A lone cysteine sits amid a run of acidic side chains on this target, a DUF3969 family protein from Bacillota. A 70-residue minibinder lays two helices across that surface.

Target: MEINISISGKSESERLVSIIQLGLLSALEKQIISIEEAEGYLFNPLTVSKLEMYGLSEEVIDIIREGCELEDIQSLMPEKLLPNIIRIKEQILSNISIIQSPEPPTEKIIK

Starting binder: SSNMTREELLERIAKLLWKLDRVAKTVAYNTEKHAKGEGLSKETFKEVMEDQAILAETHSKQLKETIEQL

Predicted structure:
């Protein structure tokens, strides 16, 4: 089964990506998903490359880079994993608060 | 340790180079924000930079060890 998700517009894309980032970090914080699963969804080098190509802001892309870092933090500095997840979540919330909300009506993202 | 193929070693090298590039970009981003009086608090900035130094050292050591296996 395949689900197609699409979004158009820079602010709309930045907001949606940021919301997805927040969901993944929240699930990681509660240990509901593994770091490997989050890497499979979003926190990987391909995502960074694609978002750079689409011209999303460095604030949004930096969050992806920090998500990619969590694997190494867990391995080398496991006591810093939870504090880093919490810090990154706060930064995501800050990013969302400054991104312009989309104008209604917005086309539905599930296609 | 297990014997890695040449392809596996090259893939690991590429991954380690990407991680070093990521460290450089994280440092550049946060340093720019800090110089503008924006971004992380002074204490958090220091902690993040110290962590980046540990990651860079670790990735560089692993890169050298992986190249030596080629």
């Amino acid at each position: 089964m395949e689900i197609n998700i699409s979004i158009s517009g820079k602010s709309e894309s930045e907001r949606l990506v940021s919301i997805i980032q927040l969901g993944l970090l929240s699930a990681l914080e509660k240990q509901i998903i593994s770091i490997e699963e989050a890497e499979g969804y979003l926190f990987n080098p391909l995502t960074v490359s694609k978002l750079e190509m689409y011209g999303l802001s460095e604030e949004v892309i930096d969050i992806i880079r920090e998500g990619c870092e969590l694997e190494d933090i867990q391995s080398l500095m496991p006591e810093k994993l939870l504090p880093n997840i919490i810090r990154i979540k706060e930064q995501i919330l800050s990013n969302i608060s400054i991104i312009q909300s989309p104008e209604p009506p917005t086309e539905k993202i599930i296609k | 340790s297990s014997n890695m193929t040449r392809e596996e070693l090259l893939e690991r090298i590429a991954k380690l180079l990407w991680k070093l590039d990521r460290v450089a970009k994280t440092v550049a981003y946060n340093t720019e924000k800090h110089a503008k009086g924006e971004g992380l608090s002074k204490e958090t900035f220091k902690e993040v930079m110290e962590d980046q130094a540990i990651l860079a050292e670790t990735h560089s050591k692993q890169l050298k060890e992986t190249i030596e296996q080629l």

Nothing here is measured in a lab: every structure and every outcome is a computed prediction.

At the start, the binder's first helix rests Trp18 and Arg22 against that cysteine, Cys68, while its second helix reaches the target's Met77, Lys80 and Arg87. Each design mutates the best binder so far, called the reference, and its mutations carry forward only if it does better.

Q: What is the verdict on K19L/Q52F: tighter, looser or the same binding?

A: Far looser, by prediction. In the reference, binder Lys19 forms a salt bridge with target Asp72, and binder Gln52 hydrogen-bonds to target Glu69. Leucine and phenylalanine can offer neither bond, which may be why this design has no reliable placement on the target.

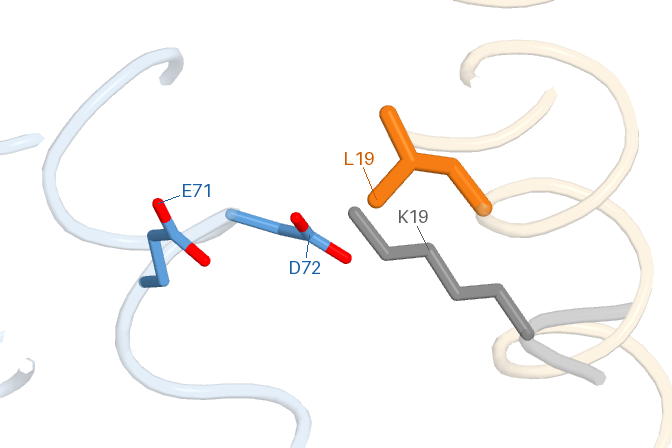
K19L beside target Glu71 and Asp72, with the old side chain gray, the new one orange and target residues blue. In every panel, a dashed line is a polar contact in that particular model; the text follows the consensus of the predictions, so the two can differ.

Q: How does K15L/V48S alter the way the binder recognises the target?

A: Predicted recognition worsens. Binder position 15 makes no lasting contact either way, and Ser48, on the second helix, touches target Arg87 as valine did. Elsewhere the binder gains a hydrogen bond to Asn84 but loses packing against Glu58 and Lys80. The contacts do not single out either mutation.

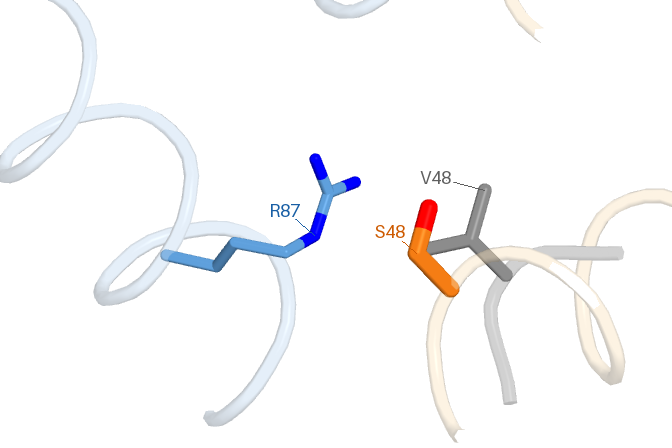
V48S beside target Arg87.

Q: Following Y29F/D51E, how does the binder compare with the reference?

A: It is predicted to bind better, and becomes the reference. Binder Phe29 keeps tyrosine's place against target Glu58, Glu59 and Asp62, and nearby binder Lys33 adds packing on Glu59. On the second helix, the longer Glu51 still lies against target Met77 and Lys80, but trades a salt bridge with Lys80 for a hydrogen bond to Asn84. Either mutation could be responsible.

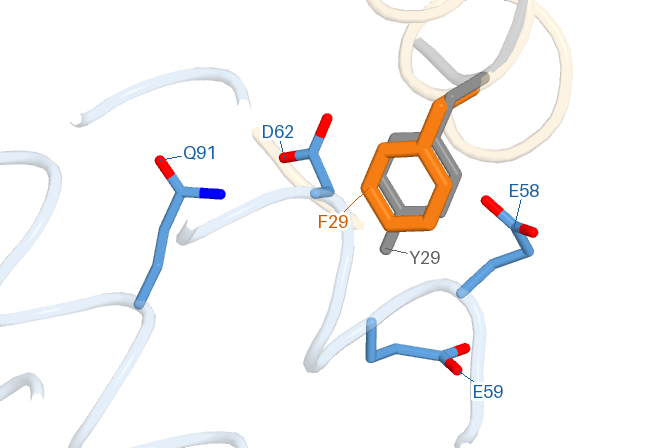
Y29F with target Glu58, Glu59, Asp62 and Gln91.

Q: So if I introduce L40E/T44D, does binding go down?

A: Yes, predicted binding drops. The binder's Leu40, in the loop, and Thr44, on the second helix, both lean on target Arg87. Acids might seem natural partners for arginine, but neither replacement holds a contact. Binder Lys33 also loses its salt bridge to target Glu59.

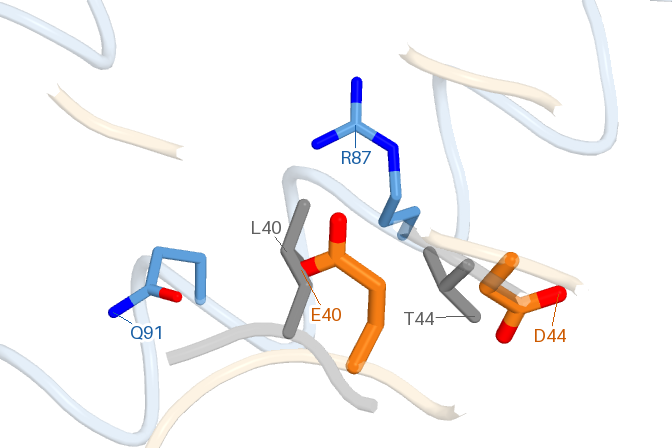
L40E/T44D near target Arg87 and Gln91.

Q: Which bin does R22E belong in: stronger binder, weaker binder or no change?

A: Weaker binder, as modelled. Binder Arg22 lies along target Arg65, Cys68 and Glu69, hydrogen-bonds to the cysteine's backbone and pairs with Asp72. Glutamate keeps only Arg65 as a partner, and their new salt bridge apparently cannot repay the loss.

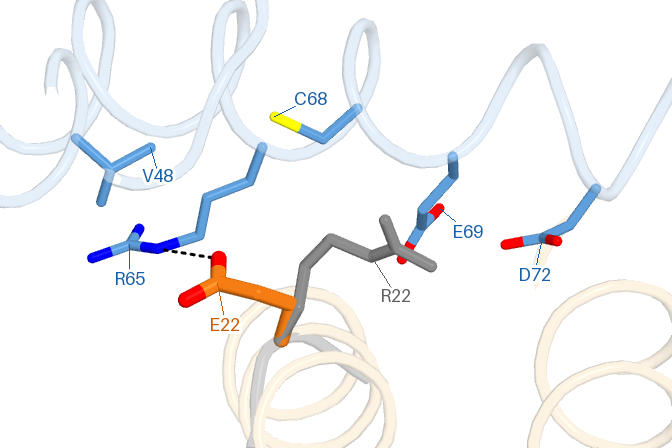
R22E among target Val48, Arg65, Cys68, Glu69 and Asp72.

Q: Does K25M/V48I hurt or help binding?

A: It hurts, in the prediction. Binder Lys25 sits close to the like charge of target Arg65, but also forms a salt bridge with target Glu52. Methionine removes both the repulsion and the bridge. Since binder Ile48 still touches target Arg87, the lost bridge is the more visible suspect.

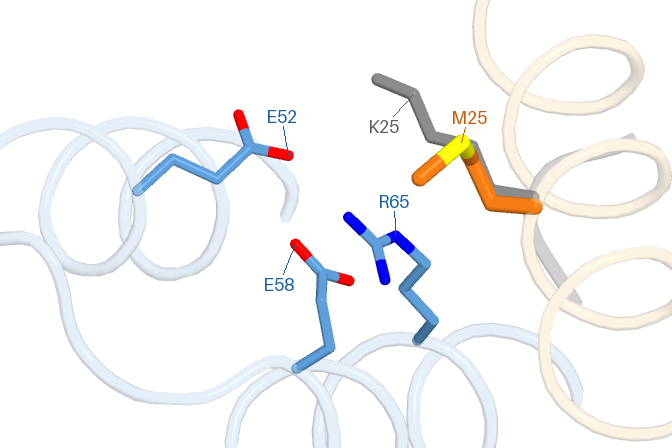
K25M with target Glu52, Glu58 and Arg65.

Q: What is the verdict on W18E/E51I: tighter, looser or the same?

A: About the same by prediction, so the reference stays. Binder Trp18 covers target Pro45, Val48 and Cys68, whereas glutamate reaches only Pro45, and binder Arg22 loses its polar bonds too. Binder Ile51 gives up the bond to target Asn84 but adds hydrophobic contact with Ile73. That gain may offset the losses.

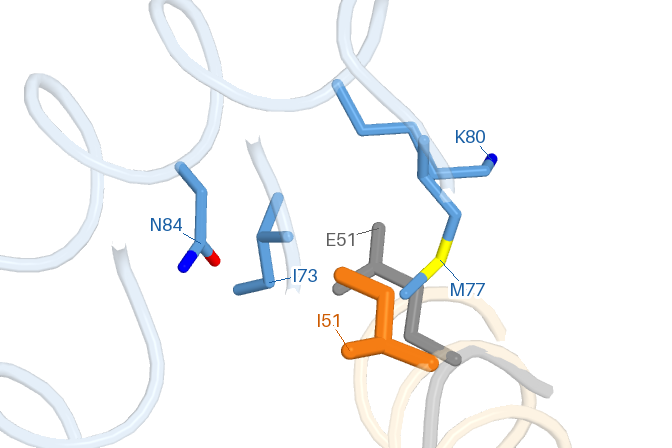
E51I with target Ile73, Met77, Lys80 and Asn84.

Q: How does K19H/F29Y alter recognition of the target?

A: Modelled recognition worsens sharply. Binder Tyr29 keeps the same partners as phenylalanine, but His19, shorter than lysine and mostly uncharged, only grazes target Cys68 and Asp72. Binder positions 19 and 22 both lose their salt bridges to Asp72, a likely source of the damage.

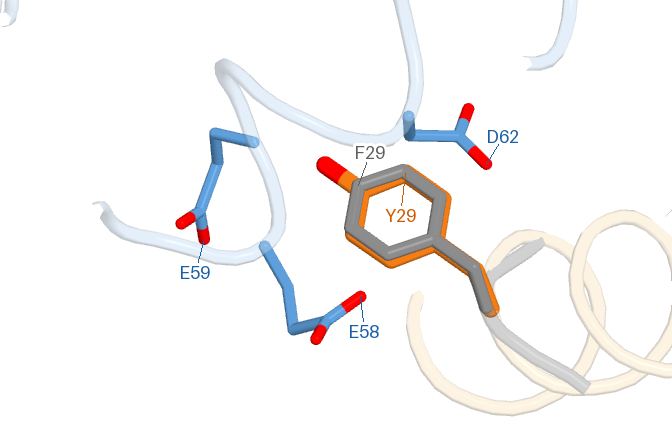
F29Y against target Glu58, Glu59 and Asp62.

Q: Following K25Q, how does the binder compare with the reference?

A: It is expected to bind worse. Like methionine earlier, glutamine stays against target Arg65 but loses the salt bridge to Glu52. This time the mutation stands alone, suggesting that the binder's lysine earns its place despite its positive neighbour.

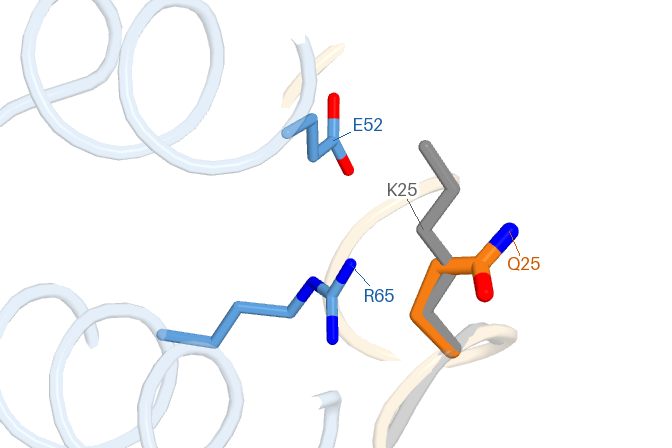
K25Q with target Glu52 and Arg65.

Q: If I introduce F29N/E51K, does binding go down?

A: Yes, predicted binding drops steeply. The binder loses the ring that covered target Glu58, Glu59 and Asp62, and gains a positive charge where Glu51 met target Lys80. Both could plausibly hurt, but no dependable complex emerges to tell them apart.

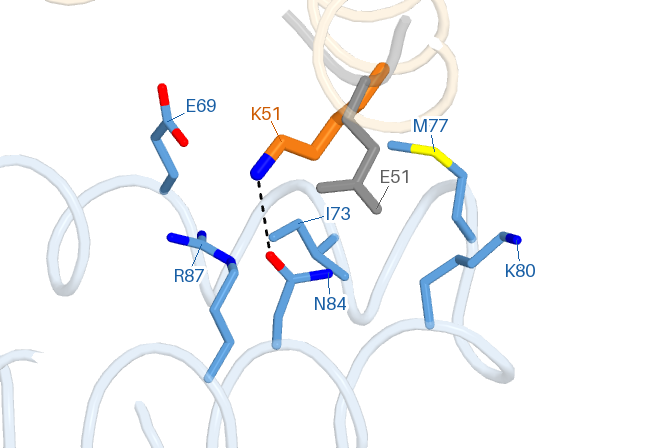
E51K with target Glu69, Ile73, Met77, Lys80, Asn84 and Arg87.

Q: Where does E51A fall: stronger binder, weaker binder or no change?

A: A much weaker binder, as computed. Alanine still touches target Met77 and Lys80 but cannot bond to Asn84. The binder shifts, pulling its Trp18 off target Pro45, Val48 and Cys68. Isoleucine also lacked that bond yet was tolerated alongside W18E, so side-chain bulk may be what steadies position 51.

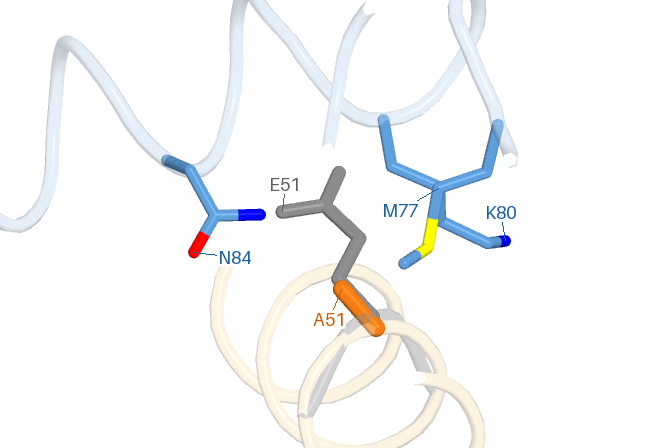
E51A with target Met77, Lys80 and Asn84, the old binder overlaid on the new pose.

Q: Does F29L/L55W help or hurt?

A: It hurts badly in the prediction, leaving no trustworthy binding arrangement. Binder Leu55 normally nestles against target Glu69, Asp72 and Met77, where tryptophan may be too large. Losing the binder's ring at position 29 could contribute as well.

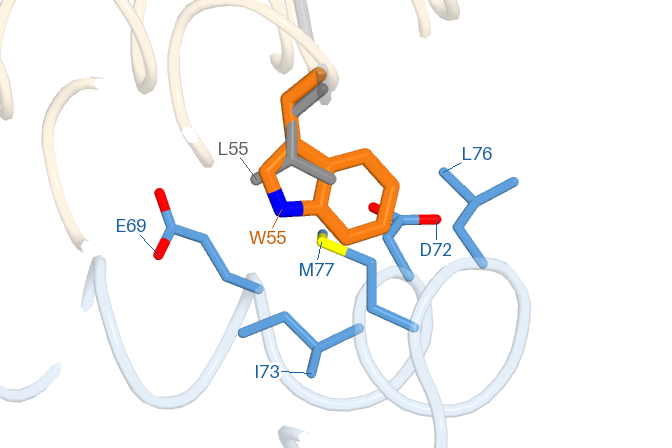
L55W overlaid on the earlier design's pose, with target Glu69, Asp72, Ile73, Leu76 and Met77.

Q: Is binding tighter, looser or the same with K19E/R22K?

A: Far looser, as modelled, with no settled way of docking. Binder Lys19 and Arg22 both pair with target Asp72 in the reference. Glutamate at 19 would probably repel that acid, while lysine at 22 keeps the charge but lacks arginine's broad hydrogen-bonding head.

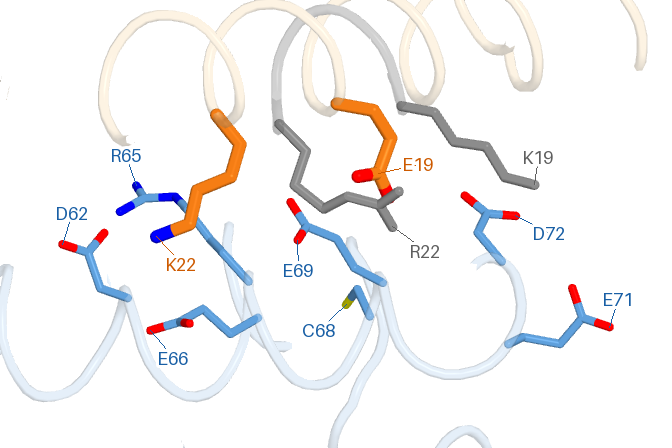
K19E/R22K with target Asp62, Arg65, Glu66, Cys68, Glu69, Glu71 and Asp72.

Q: What does K19N/R22E do to recognition?

A: Predicted recognition worsens greatly. Binder Glu22 again pairs with target Arg65, and Asn19 merely brushes target Asp72, so both bridges to that acid are gone. R22E alone cost less against the same reference, which points to a contribution from Lys19 itself.

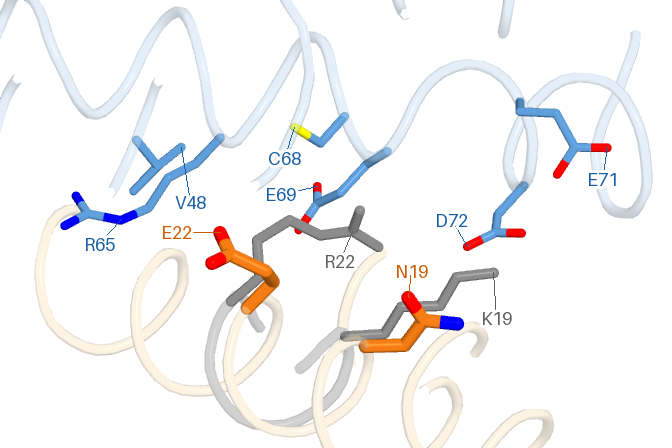
K19N/R22E with target Val48, Arg65, Cys68, Glu69, Glu71 and Asp72.

Q: After K19V/R22Y, how does the binder compare with the reference?

A: It is predicted to bind far worse. Neither valine nor tyrosine can replace the positive charges that faced target Asp72. That is a plausible cause, though the complex is too uncertain to read new contacts from.

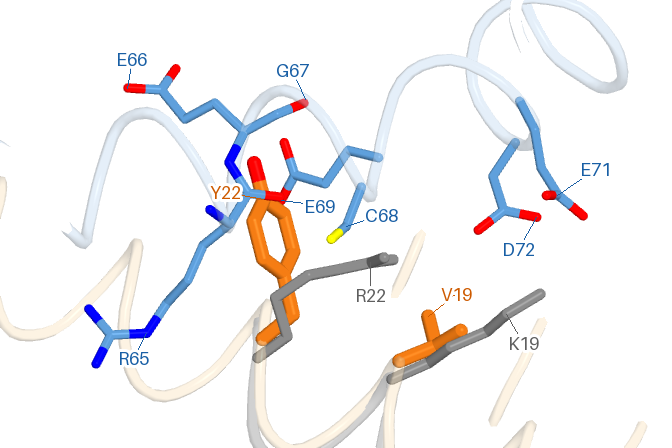
K19V/R22Y overlaid on the earlier design's pose, with target residues including Arg65, Cys68, Glu69 and Asp72.

Q: So if I introduce N30H, does binding go down?

A: No, predicted binding goes up, and this becomes the reference. Asn30, on the binder's first helix, had no regular partner, whereas histidine hydrogen-bonds to target Glu66. Binder Thr26 settles against the same glutamate. Histidine's extra reach seems to recruit an acid the binder had left unused.

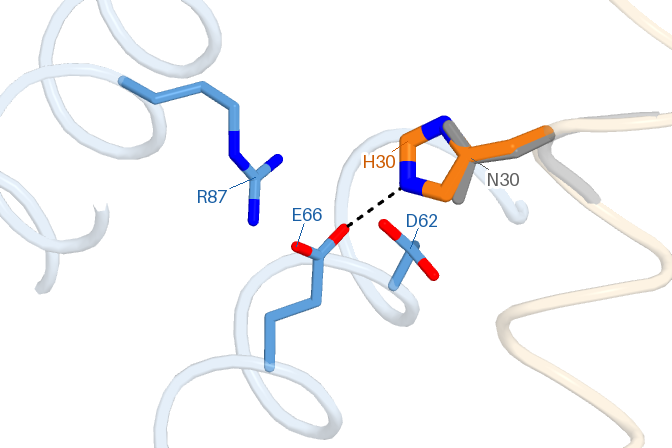
N30H with target Asp62, Glu66 and Arg87.

Q: Which bin fits E51I/L55M: stronger binder, weaker binder or no change?

A: No appreciable change is predicted, so neither mutation is kept. Binder Ile51 stays against target Met77 and Lys80 but loses glutamate's current bonds to Lys80 and Asn84. Binder Met55 keeps leucine's partners and adds target Ile73. Extra packing may balance the lost polar contacts.

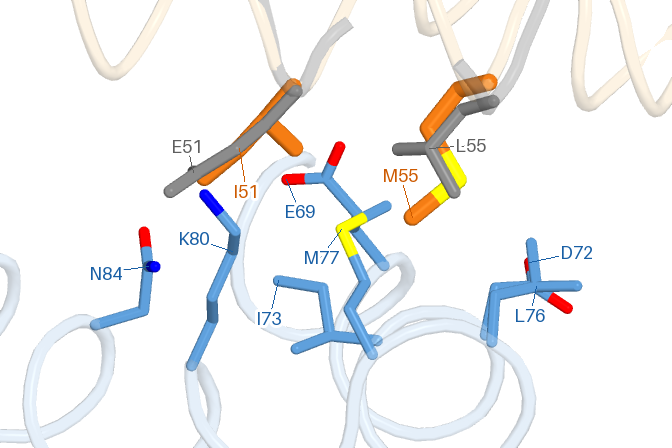
E51I/L55M with target Glu69, Asp72, Ile73, Leu76, Met77, Lys80 and Asn84.

Q: Does R22Q/V48W hurt or help?

A: It helps, by prediction, and both mutations enter the reference. Binder Gln22 gives up arginine's contacts with target Cys68, Glu69 and Asp72 and hydrogen-bonds to Arg65. Where valine touched target Arg87, binder Trp48 bonds to target Glu66, as its ring NH is suited to do. Binder Thr26 and His30 also gain hydrogen bonds to target Asp62. This network may outweigh the losses, though neither mutation can take sole credit.

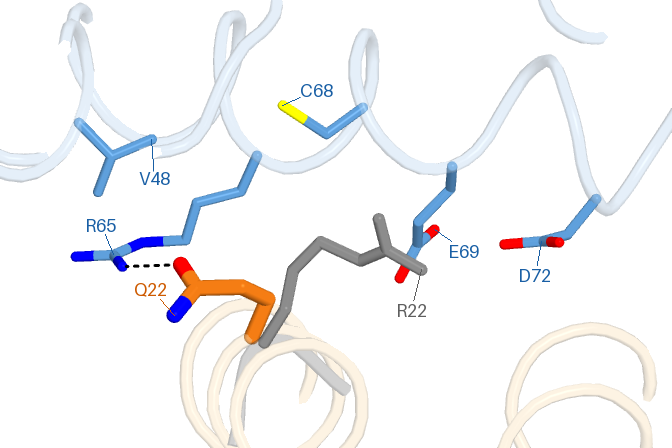
R22Q among target Val48, Arg65, Cys68, Glu69 and Asp72.

Q: What is the verdict on W48N: tighter, looser or the same?

A: Looser, as computed. Binder Asn48 only skims target Glu66 and Arg87, and the renewed contact between binder Thr44 and that arginine does not make up the difference. Asparagine can donate a hydrogen bond, but seems too short to make tryptophan's.

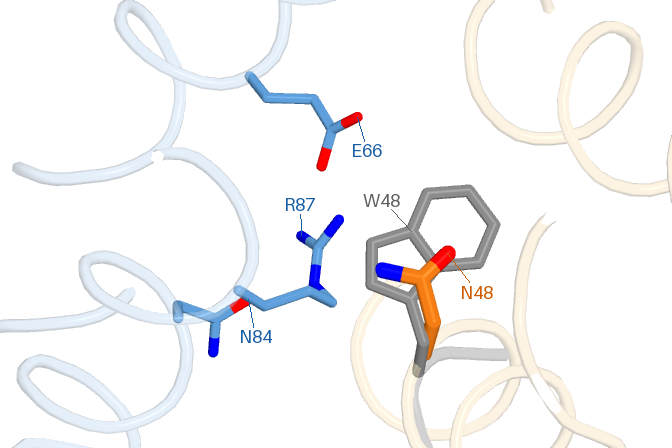
W48N with target Glu66, Asn84 and Arg87.

The best design overall carries R22Q/Y29F/N30H/V48W/D51E. It is predicted to bind far better than the start, with a confidently modelled interface.

Final binder: SSNMTREELLERIAKLLWKLDQVAKTVAFHTEKHAKGEGLSKETFKEWMEEQAILAETHSKQLKETIEQL

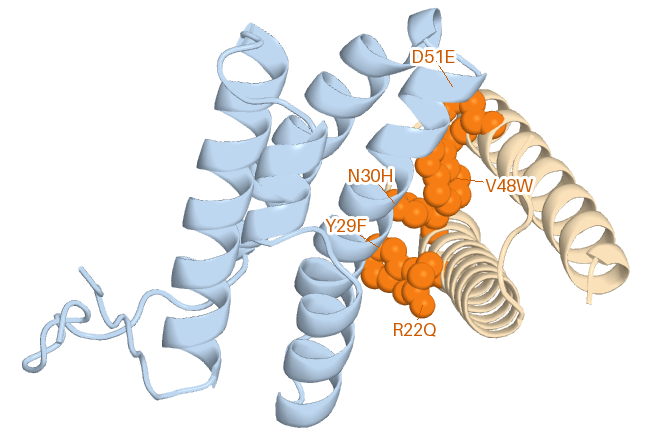
The whole final complex, with the target pale blue, the binder pale orange and side chains that differ from the start as orange spheres.

The predictions favor a binder that meets this target's acids with positive charges and hydrogen-bond donors. On the first helix, that means Lys19, Lys25 and Lys33 facing target Asp72, Glu52 and Glu59 respectively. Binder Thr26, His30 and Trp48 supply donors around target Asp62 and Glu66. Position 22 can hold arginine, or glutamine when accompanied by Trp48.

Packing fills out the interface. The favored binder keeps Trp18 over the target's cysteine, though its loss is tolerated in one paired design, and Phe29 across target Glu58, Glu59 and Asp62. Beside target Met77, binder position 51 appears to need a substantial side chain, glutamate or perhaps isoleucine, and position 55 suits leucine or perhaps methionine.

The predictions disfavor replacing binder Lys19 or Lys25, putting an acid at 22, and shrinking Glu51 to alanine or Trp48 to asparagine. On the less certain evidence of paired mutations, they also argue against acids at binder positions 40 and 44, lysine at 51 and tryptophan at 55.